The target was adenosylcobinamide kinase from Caryophanon, an enzyme of cobalamin biosynthesis; the sequence used may represent a single domain. The binding site spanned strands near the C-terminus and neighbouring helices.

Target sequence: MIFISGGVRSGKSAFAETCAQSLAERYQQPLIYAATAVAFDEEMQQRIQRHQYDRATHQWQTIEVPYHLQPLYDVDGIILLECVTTWVSNILYKYPTTWHDYIEQFKKLCLHKKETLIIVSNELLHEVPSKYAETEQYRQILGKLHQWLVQESDAAYACTFGHIHQWKGAPTCKDFC

Starting minibinder, 63 residues: SDDDDSYYLYATVTVNFNGEDYQVTSRIESEDGEFSDEDREEVARLVLAQAFLFHLMLQQGDQ

The predicted pose of the binder on its target:
Amino acid sequence: MIFISGGVRSGKSAFAETCAQSLAERYQQPLIYAATAVAFDEEMQQRIQRHQYDRATHQWQTIEVPYHLQPLYDVDGIILLECVTTWVSNILYKYPTTWHDYIEQFKKLCLHKKETLIIVSNELLHEVPSKYAETEQYRQILGKLHQWLVQESDAAYACTFGHIHQWKGAPTCKDFC
Amino acid sequence: SDDDDSYYLYATVTVNFNGEDYQVTSRIESEDGEFSDEDREEVARLVLAQAFLFHLMLQQGDQ
């Protein structure tokens, strides 16, 4: 499993897509984009649709998994899940009393898919509205999940504007992936 | 050119968290393989900042 962290406009999506394409070529596997975004207004829906269109022109199959991850179990390919921070937010909002079961299902997926899975996380969530009164709970859950993702990953990266850093993995060469 | 013939200057620091060691690495790129003292200072600042941010991210799960 590869874990990639970065903020808005960090280049994390481009780096994650490059890593996925390299794995797909190596393993002769299709590319799967696991989209966690939920369209809650028209502007967000148009933004999601534009991203889906762009990926389709690069031969990506898109699977929408805003809540349940079971569709990812049944597919073969290199899976790029973008992003876990959005997904945890979705779960806490929709399933505030059963979120722990969803976290366990996520971990099981990661352990099942292993080297064919790339997980993307957004490092900055400071603009989460205060109506999510469990903001401290969200941070604790996400923090523990990030620890687990680093521990279980084969490689972990951070993307900043113009730079890619390795947190975990084999010694570097020309490209981290 | 950038077709995988780039040269890199690497800096690595060890981050220990709960008895686990992580090798945090940053790099900067050059087309001709020449690196100045300013470049060495830059990659050192990048890796130290990244090690600090990584340690903070790991600590978030313990709070």
């Amino acid at each position: 499993m590869i874990f990639i962290s970065g903020g808005v406009r960090s280049g994390k999506s481009a780096f994650a897509e490059t890593c996925a394409q390299s794995l797909a070529e190596r393993y002769q596997q299709p590319l799967i984009y696991a989209a966690t975004a939920v369209a809650f207004d028209e502007e967000m829906q148009q933004r999601i649709q534009r991203h889906q269109y762009d990926r389709a022109t690069h031969q990506w199959q898109t699977i929408e998994v805003p809540y349940h991850l079971q569709p990812l179990y049944d597919v073969d390919g290199i899976i790029l899940l973008e992003c876990v921070t959005t997904w945890v937010s979705n779960i806490l909002y929709k399933y505030p009393t059963t979120w722990h079961d969803y976290i366990e299902q996520f971990k099981k997926l990661c352990l099942h898919k292993k080297e064919t899975l790339i997980i993307v996380s957004n490092e900055l969530l400071h603009e989460v509205p205060s109506k999510y009164a469990e903001t401290e709970q969200y941070r604790q859950i996400l923090g523990k999940l990030h620890q687990w993702l680093v521990q279980e990953s084969d490689a972990a990266y951070a993307c900043t504007f113009g730079h890619i850093h390795q947190w975990k993995g084999a010694p570097t060469c020309k490209d981290f992936c | 050119s950038d077709d995988d013939d780039s040269y890199y200057l690497y800096a690595t620091v060890t981050v220990n968290f709960n008895g686990e060691d992580y090798q945090v690495t940053s790099r900067i790129e050059s087309e001709d393989g020449e690196f100045s003292d300013e470049d060495r200072e830059e990659v050192a600042r990048l890796v130290l900042a990244q090690a600090f941010l990584f340690h903070l991210m790991l600590q978030q799960g313990d709070q």

On the target, the site included strand residues H163 to K168 and helical residues Q140, G143, H146, Q147 and V150. The binder faced it with two strands and a helix. Below, residues belong to the binder unless assigned to the target.

All structures were predicted, and all effects came from comparing computed interfaces, with nothing measured. Each variant was made from and compared with the reference, the best design up to that point, which changed only where stated.

## Variant 1: L46T and G61H

In the helix, L46 grazed target H163, and G61 lay lightly against target G143, K144 and Q147. The predicted verdict on L46T with G61H was a large loss. The binder could not be placed reliably. Histidine may have crowded the target helix, or threonine may have weakened the binder's own, but the edits were not separated.

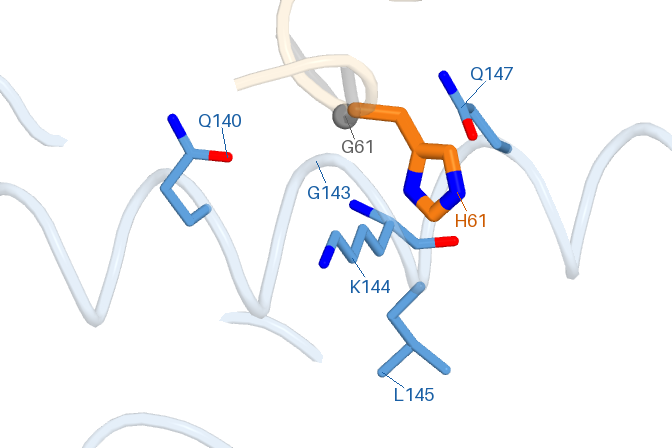
G61H overlaid on the reference pose, with the old side chain gray, the new one orange, and target residues including G143, K144 and Q147 blue. Dashes in these pictures mark polar contacts in a single prediction; a bond that most other predictions lack is treated as absent in the text.

## Variant 2: V24L and T25S

On the second strand, V24 rested against target W167, and T25 shared a backbone hydrogen bond with target Q166. With V24L and T25S, predicted binding moved sharply downward. No dependable arrangement emerged. Both edits removed β-branched side chains, which favor strands, so pairing with the target strand may have suffered.

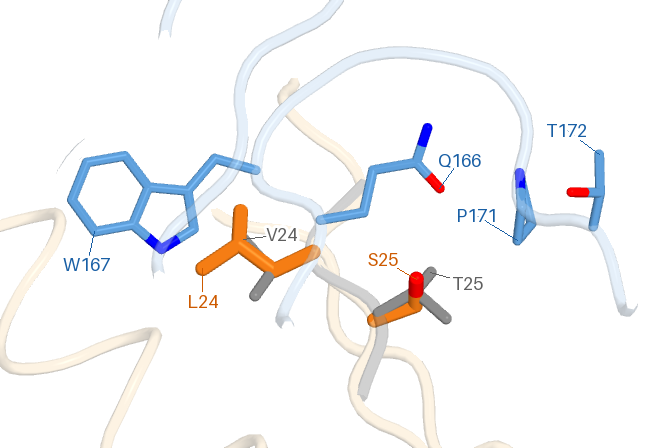
V24L and T25S with target Q166, W167, P171 and T172.

## Variant 3: F54I

Helix residue F54 lay against target V150 and W167, a hydrophobic patch. The F54I variant was predicted to bind far worse, and its placement was uncertain. Isoleucine is also hydrophobic, so the likely difficulty was its shape, which branches close to the backbone.

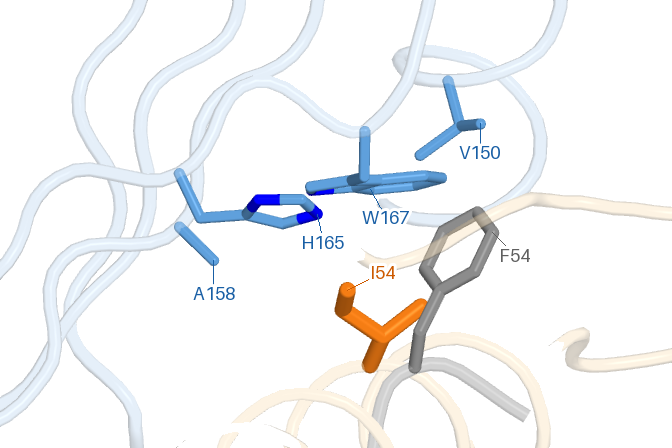
F54I with target V150, A158, H165 and W167.

## Variant 4: Q50F and Q63E

Q50, in the helix, contacted target H165 and hydrogen-bonded to target W167, while the backbone of terminal Q63 bonded to target Q140. Q50F with Q63E was evaluated as a large loss in predicted binding. No trustworthy complex resulted. Phenylalanine cannot reproduce the amide's hydrogen bond, a plausible cause, although Q63E may have contributed.

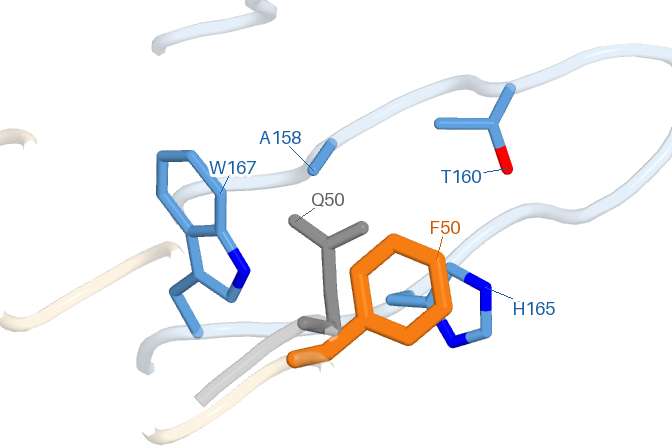
Q50F with target A158, T160, H165 and W167.

## Variant 5: F17I

F17, on the first strand, leaned on target Q147. For F17I, the direction of modelled binding was steeply downward. The binder's position was left unresolved. The smaller side chain may have failed to reach the target or to support the binder's fold as the ring had.

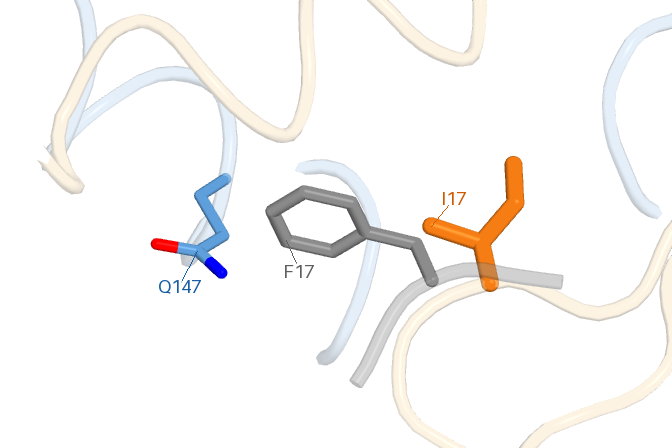
F17I with target Q147.

## Variant 6: E42L and L53Q

Neither E42 nor L53, both in the helix, touched the target consistently. The variant carrying E42L and L53Q was expected to bind better, and it became the reference. The new residues made no persistent target contact either, so contacts did not explain the gain, and neither edit could be credited alone.

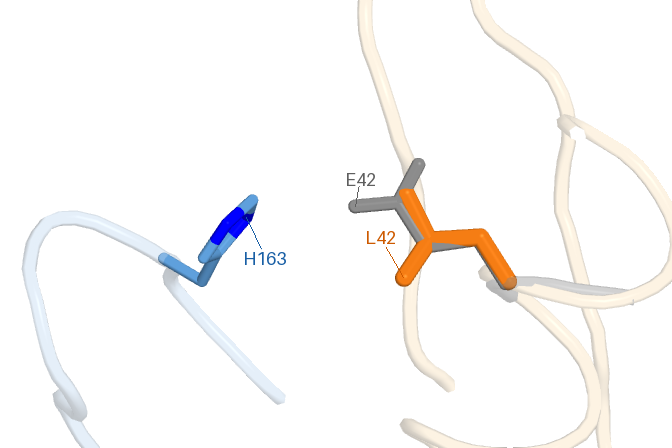
E42L with target H163.

## Variant 7: Y22K and L58T

Second-strand Y22 lay against target V150 and K168. Helix residue L58 contacted target Q147 and hydrogen-bonded to it through the backbone. The computed verdict on Y22K with L58T was a large loss, with no reliable placement. Lysine may have been repelled by target K168, and both edits reduced the hydrophobic surface available for packing.

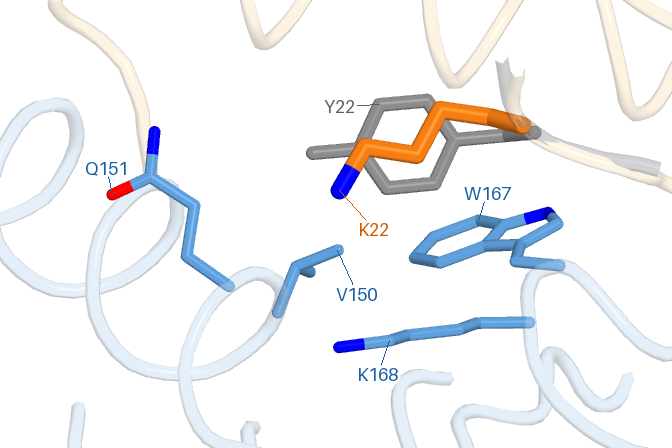
Y22K overlaid on the reference pose, with target V150, Q151, W167 and K168.

## Variant 8: V24T

V24T put a hydroxyl in place of a methyl on the strand residue touching target W167. Predicted binding moved downward.

The binder shifted, with T24 contacting target H165 and W167 and hydrogen-bonding to the backbone of target Q166. V13 and V15 reached target W167, but M57 left it, Q50 moved its hydrogen bond to target T160, and T25 lost its backbone pairing. The new contacts apparently did not repay those given up.

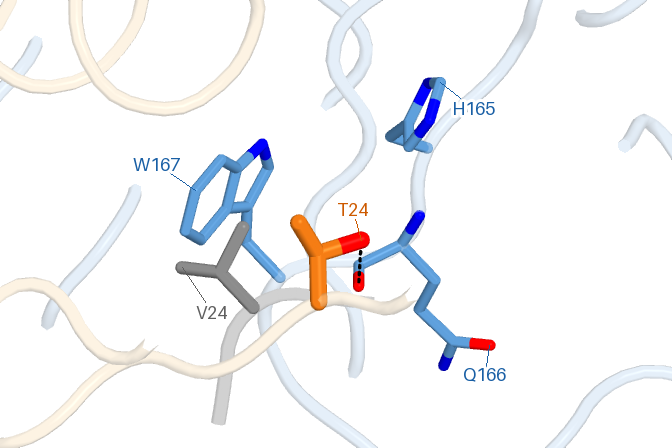
V24T with target H165, Q166 and W167.

## Variant 9: Q63F

In the reference, terminal Q63 only brushed target Q140. The Q63F variant was modelled as binding worse. F63 made glancing contact with target E136 and Q140, perhaps leaving a large ring exposed in polar surroundings, though such faint contacts explained little.

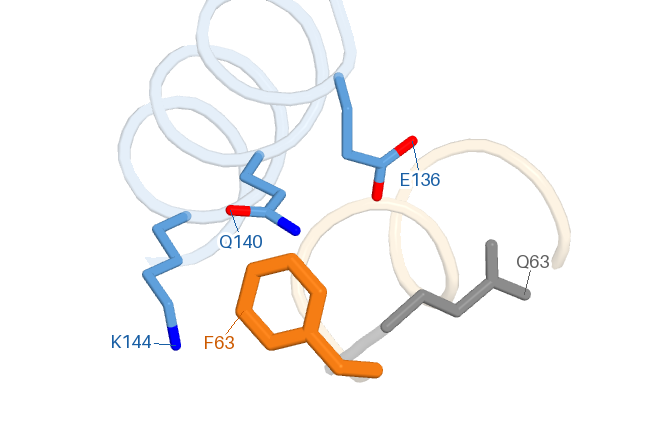
Q63F with target E136, Q140 and K144.

## Variant 10: I28V and Q60L

Second-strand I28 grazed target H163, and helix residue Q60 rested on target G143. The predicted verdict on I28V with Q60L was neutral, and neither was kept. V28 had no lasting target contact, while L60 met target L124. L56 also reached target L125, and L46 settled against target H163 and H165. The added packing may simply have offset what was lost.

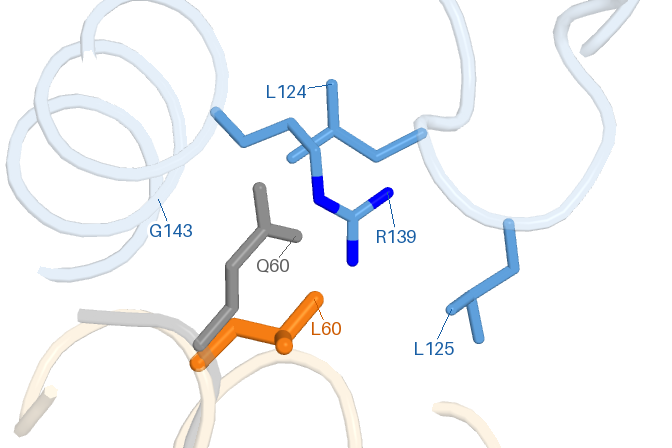
Q60L with target L124, L125, R139 and G143.

## Variant 11: Q50K

Q50K replaced the helix glutamine that lay against target H165 and hydrogen-bonded to target W167. Computed binding fell steeply, and the complex was poorly defined. Lysine cannot accept a hydrogen bond from the tryptophan ring NH. Together with the variant containing Q50F, this suggested a need for an acceptor here.

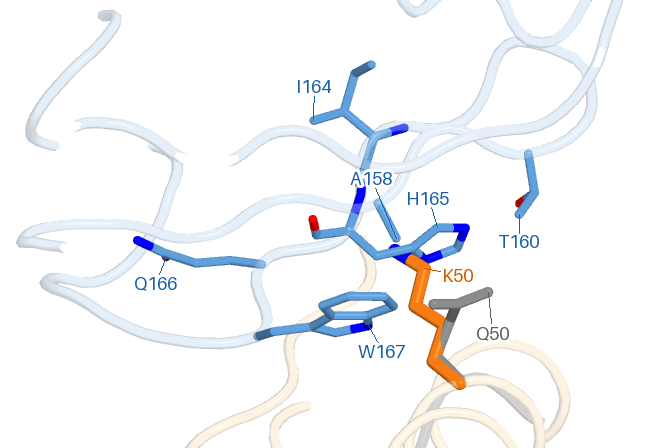
Q50K overlaid on the reference pose, with target residues including T160, H165 and W167.

## Variant 12: S26T

S26, on the second strand, hydrogen-bonded to target H165. The S26T variant was predicted to bind far worse and could not be positioned with confidence. Because threonine retains the hydroxyl, its extra methyl may have crowded the interface or turned that group away.

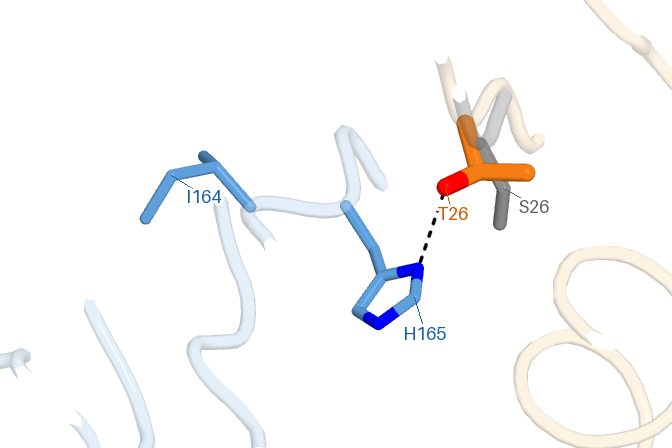
S26T with target I164 and H165.

## Variant 13: M57W

Helix residue M57 sat against target H146 and W167. M57W was assessed as a large loss in predicted binding. W57 kept both partners and added target F3 and V150, but Q50 lost its hydrogen bond to target W167. The rigid ring probably disturbed the neighbouring fit despite touching more of the target.

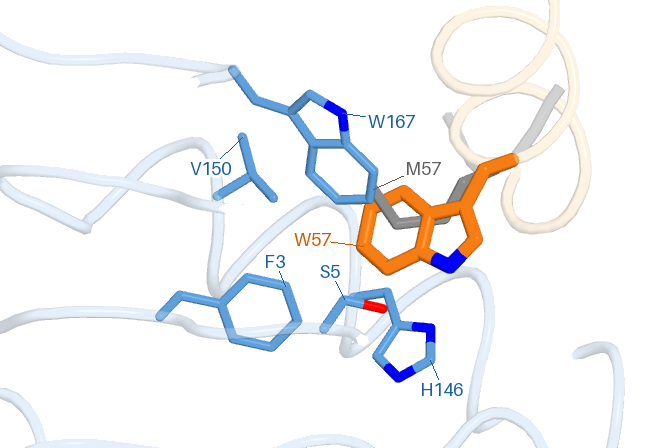
M57W with target F3, S5, H146, V150 and W167.

## Variant 14: A49E

A49, in the helix, had no consistent contact with the target. With A49E, predicted binding moved upward, and the edit joined the reference. E49 also stayed clear of the target, but S26 gained packing against target H165, and L46 against target H163. The benefit was presumably indirect, perhaps a small adjustment of the helix.

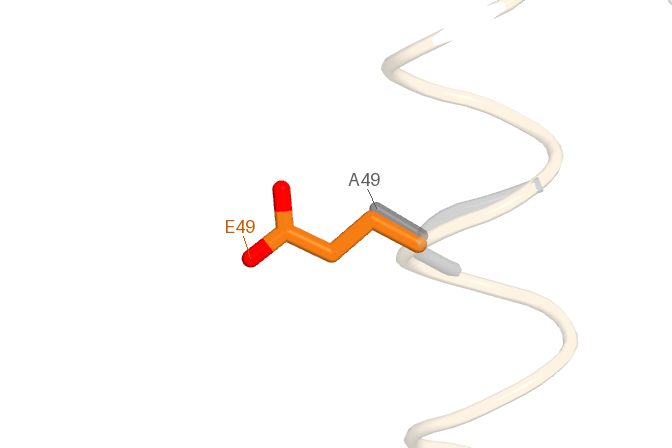
A49E, with no target residue near enough to be drawn.

## Variant 15: F54L

F54L removed the aromatic ring that the helix presented to target V150 and W167. This variant was expected to bind better and became the reference. L54 retained target W167, L58 took up the contact with target V150, and Q60 left target G143. Unlike isoleucine, leucine branches away from the backbone and suits helices, which may have let the patch repack favorably.

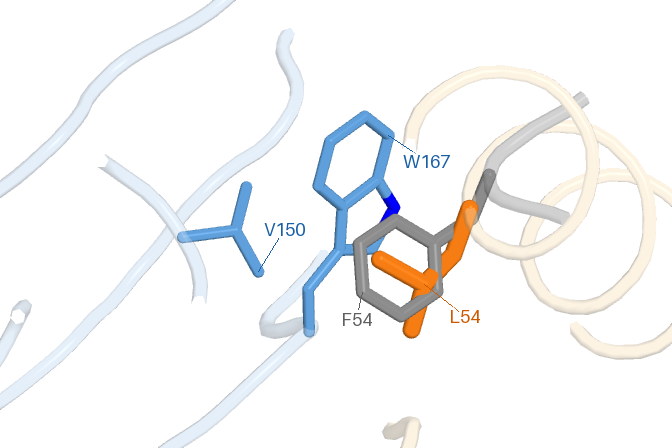
F54L with target V150 and W167.

## Variant 16: L54V

L54V shortened the helix side chain now resting on target W167. The computed verdict was a large loss, and no dependable complex was obtained. Valine shares isoleucine's β-branching and has less reach than leucine, supporting the inference that shape mattered here.

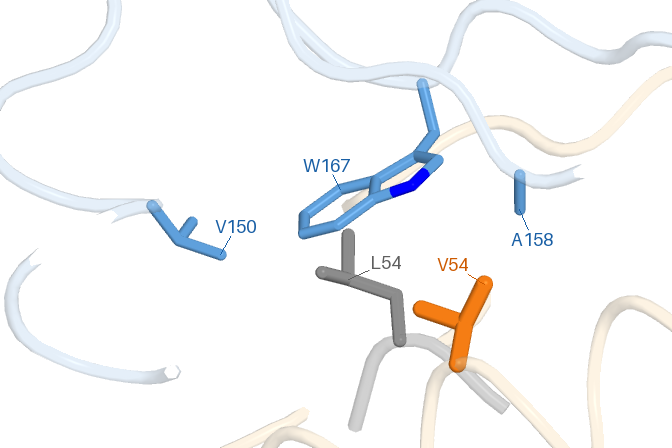
L54V with target V150, A158 and W167.

## Variant 17: L54E

L54E exchanged the same leucine, beside target W167, for an acidic residue. Modelled binding went sharply downward, leaving the binder's placement uncertain. Glutamate suits helices, so the likelier cost was burying a charge against a hydrophobic patch.

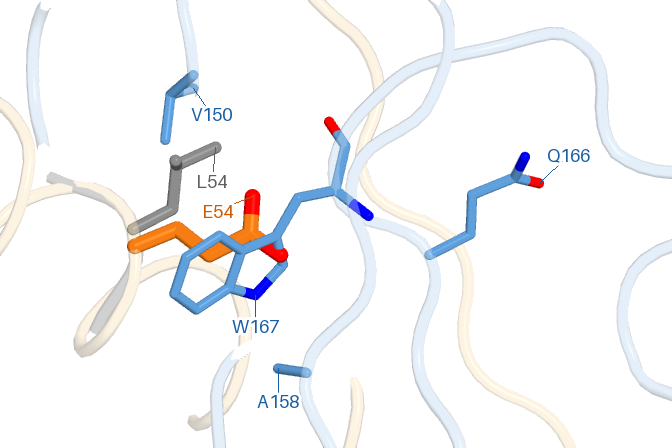
L54E overlaid on the reference pose, with target V150, A158, Q166 and W167.

## Variant 18: L46A

Helix residue L46 lay across target H163 and H165. The L46A variant was predicted to bind about equally and was not retained. A46 only skimmed target H165, suggesting that leucine's packing was dispensable. The loss in variant 1 therefore more likely arose from G61H or from threonine itself.

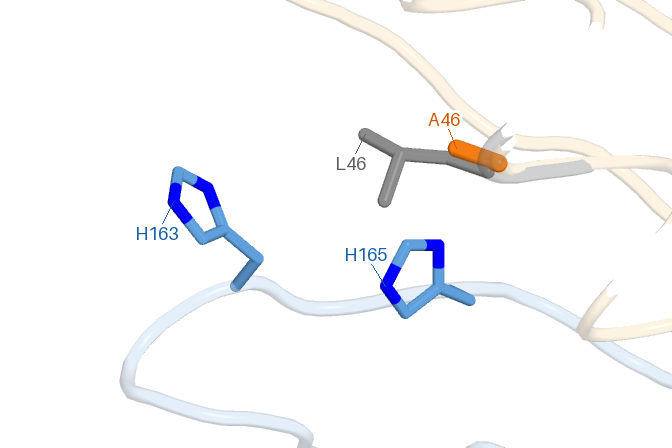
L46A with target H163 and H165.

## Variant 19: Q63L

Terminal Q63 lightly touched target Q140 and K144. The predicted verdict on Q63L was neutral, and the reference stood. L63 made no sustained target contact. Glutamine thus seemed unnecessary here, and the Q63F penalty probably reflected the ring more than the loss of polarity.

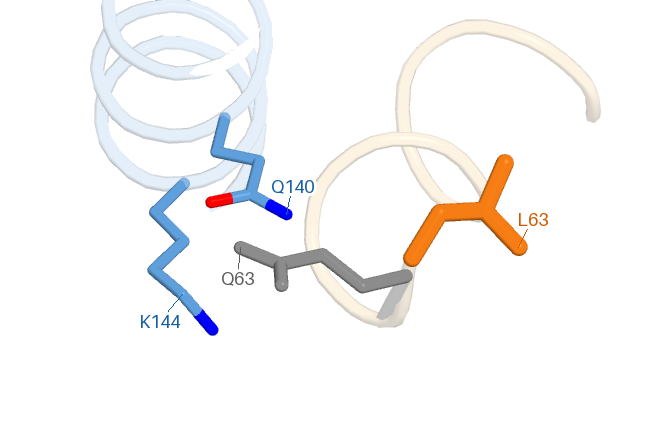
Q63L with target Q140 and K144.

## Final design and interface preferences

The best design was variant 15, carrying E42L, A49E, L53Q and F54L. It was predicted to bind far better than the starting design, with a confidently modelled interface.

Final sequence: SDDDDSYYLYATVTVNFNGEDYQVTSRIESEDGEFSDEDRELVARLVLEQAFQLHLMLQQGDQ

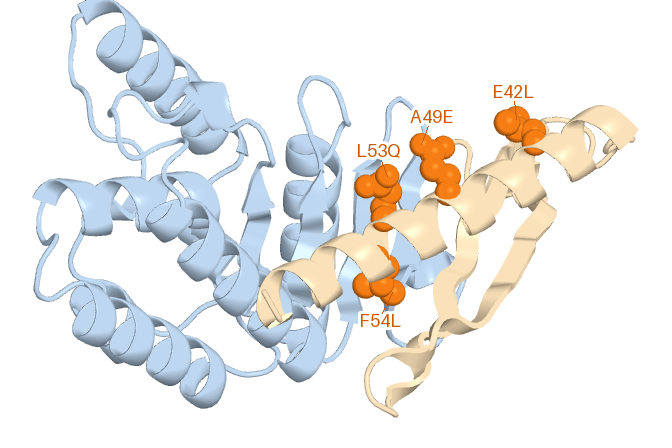
The final complex, with the target pale blue, the binder pale orange, and side chains that differ from the start as orange spheres.

The predictions favored a binder that surrounded target W167 with V24, Q50, L54 and M57 while pairing the T25 backbone with target Q166. On the second strand, they preferred valine at 24, a small hydroxyl side chain at 26 for target H165, and possibly tyrosine at 22 for target V150 and K168. On the first, phenylalanine was preferred to isoleucine at 17.

In the helix, they favored a hydrogen-bonding amide at 50, leucine at 54 and flexible methionine at 57, with L58 and D62 engaging target Q147. Position 46 tolerated alanine and position 63 leucine, and helix positions outside the interface also offered gains. The predictions argued against β-branching or a negative charge at 54, lysine at 50, threonine at 24, an aromatic ring at 63, and added bulk at 26 or 57. Extra contacts were disfavored when they came at the cost of the hydrogen bond from Q50 to target W167.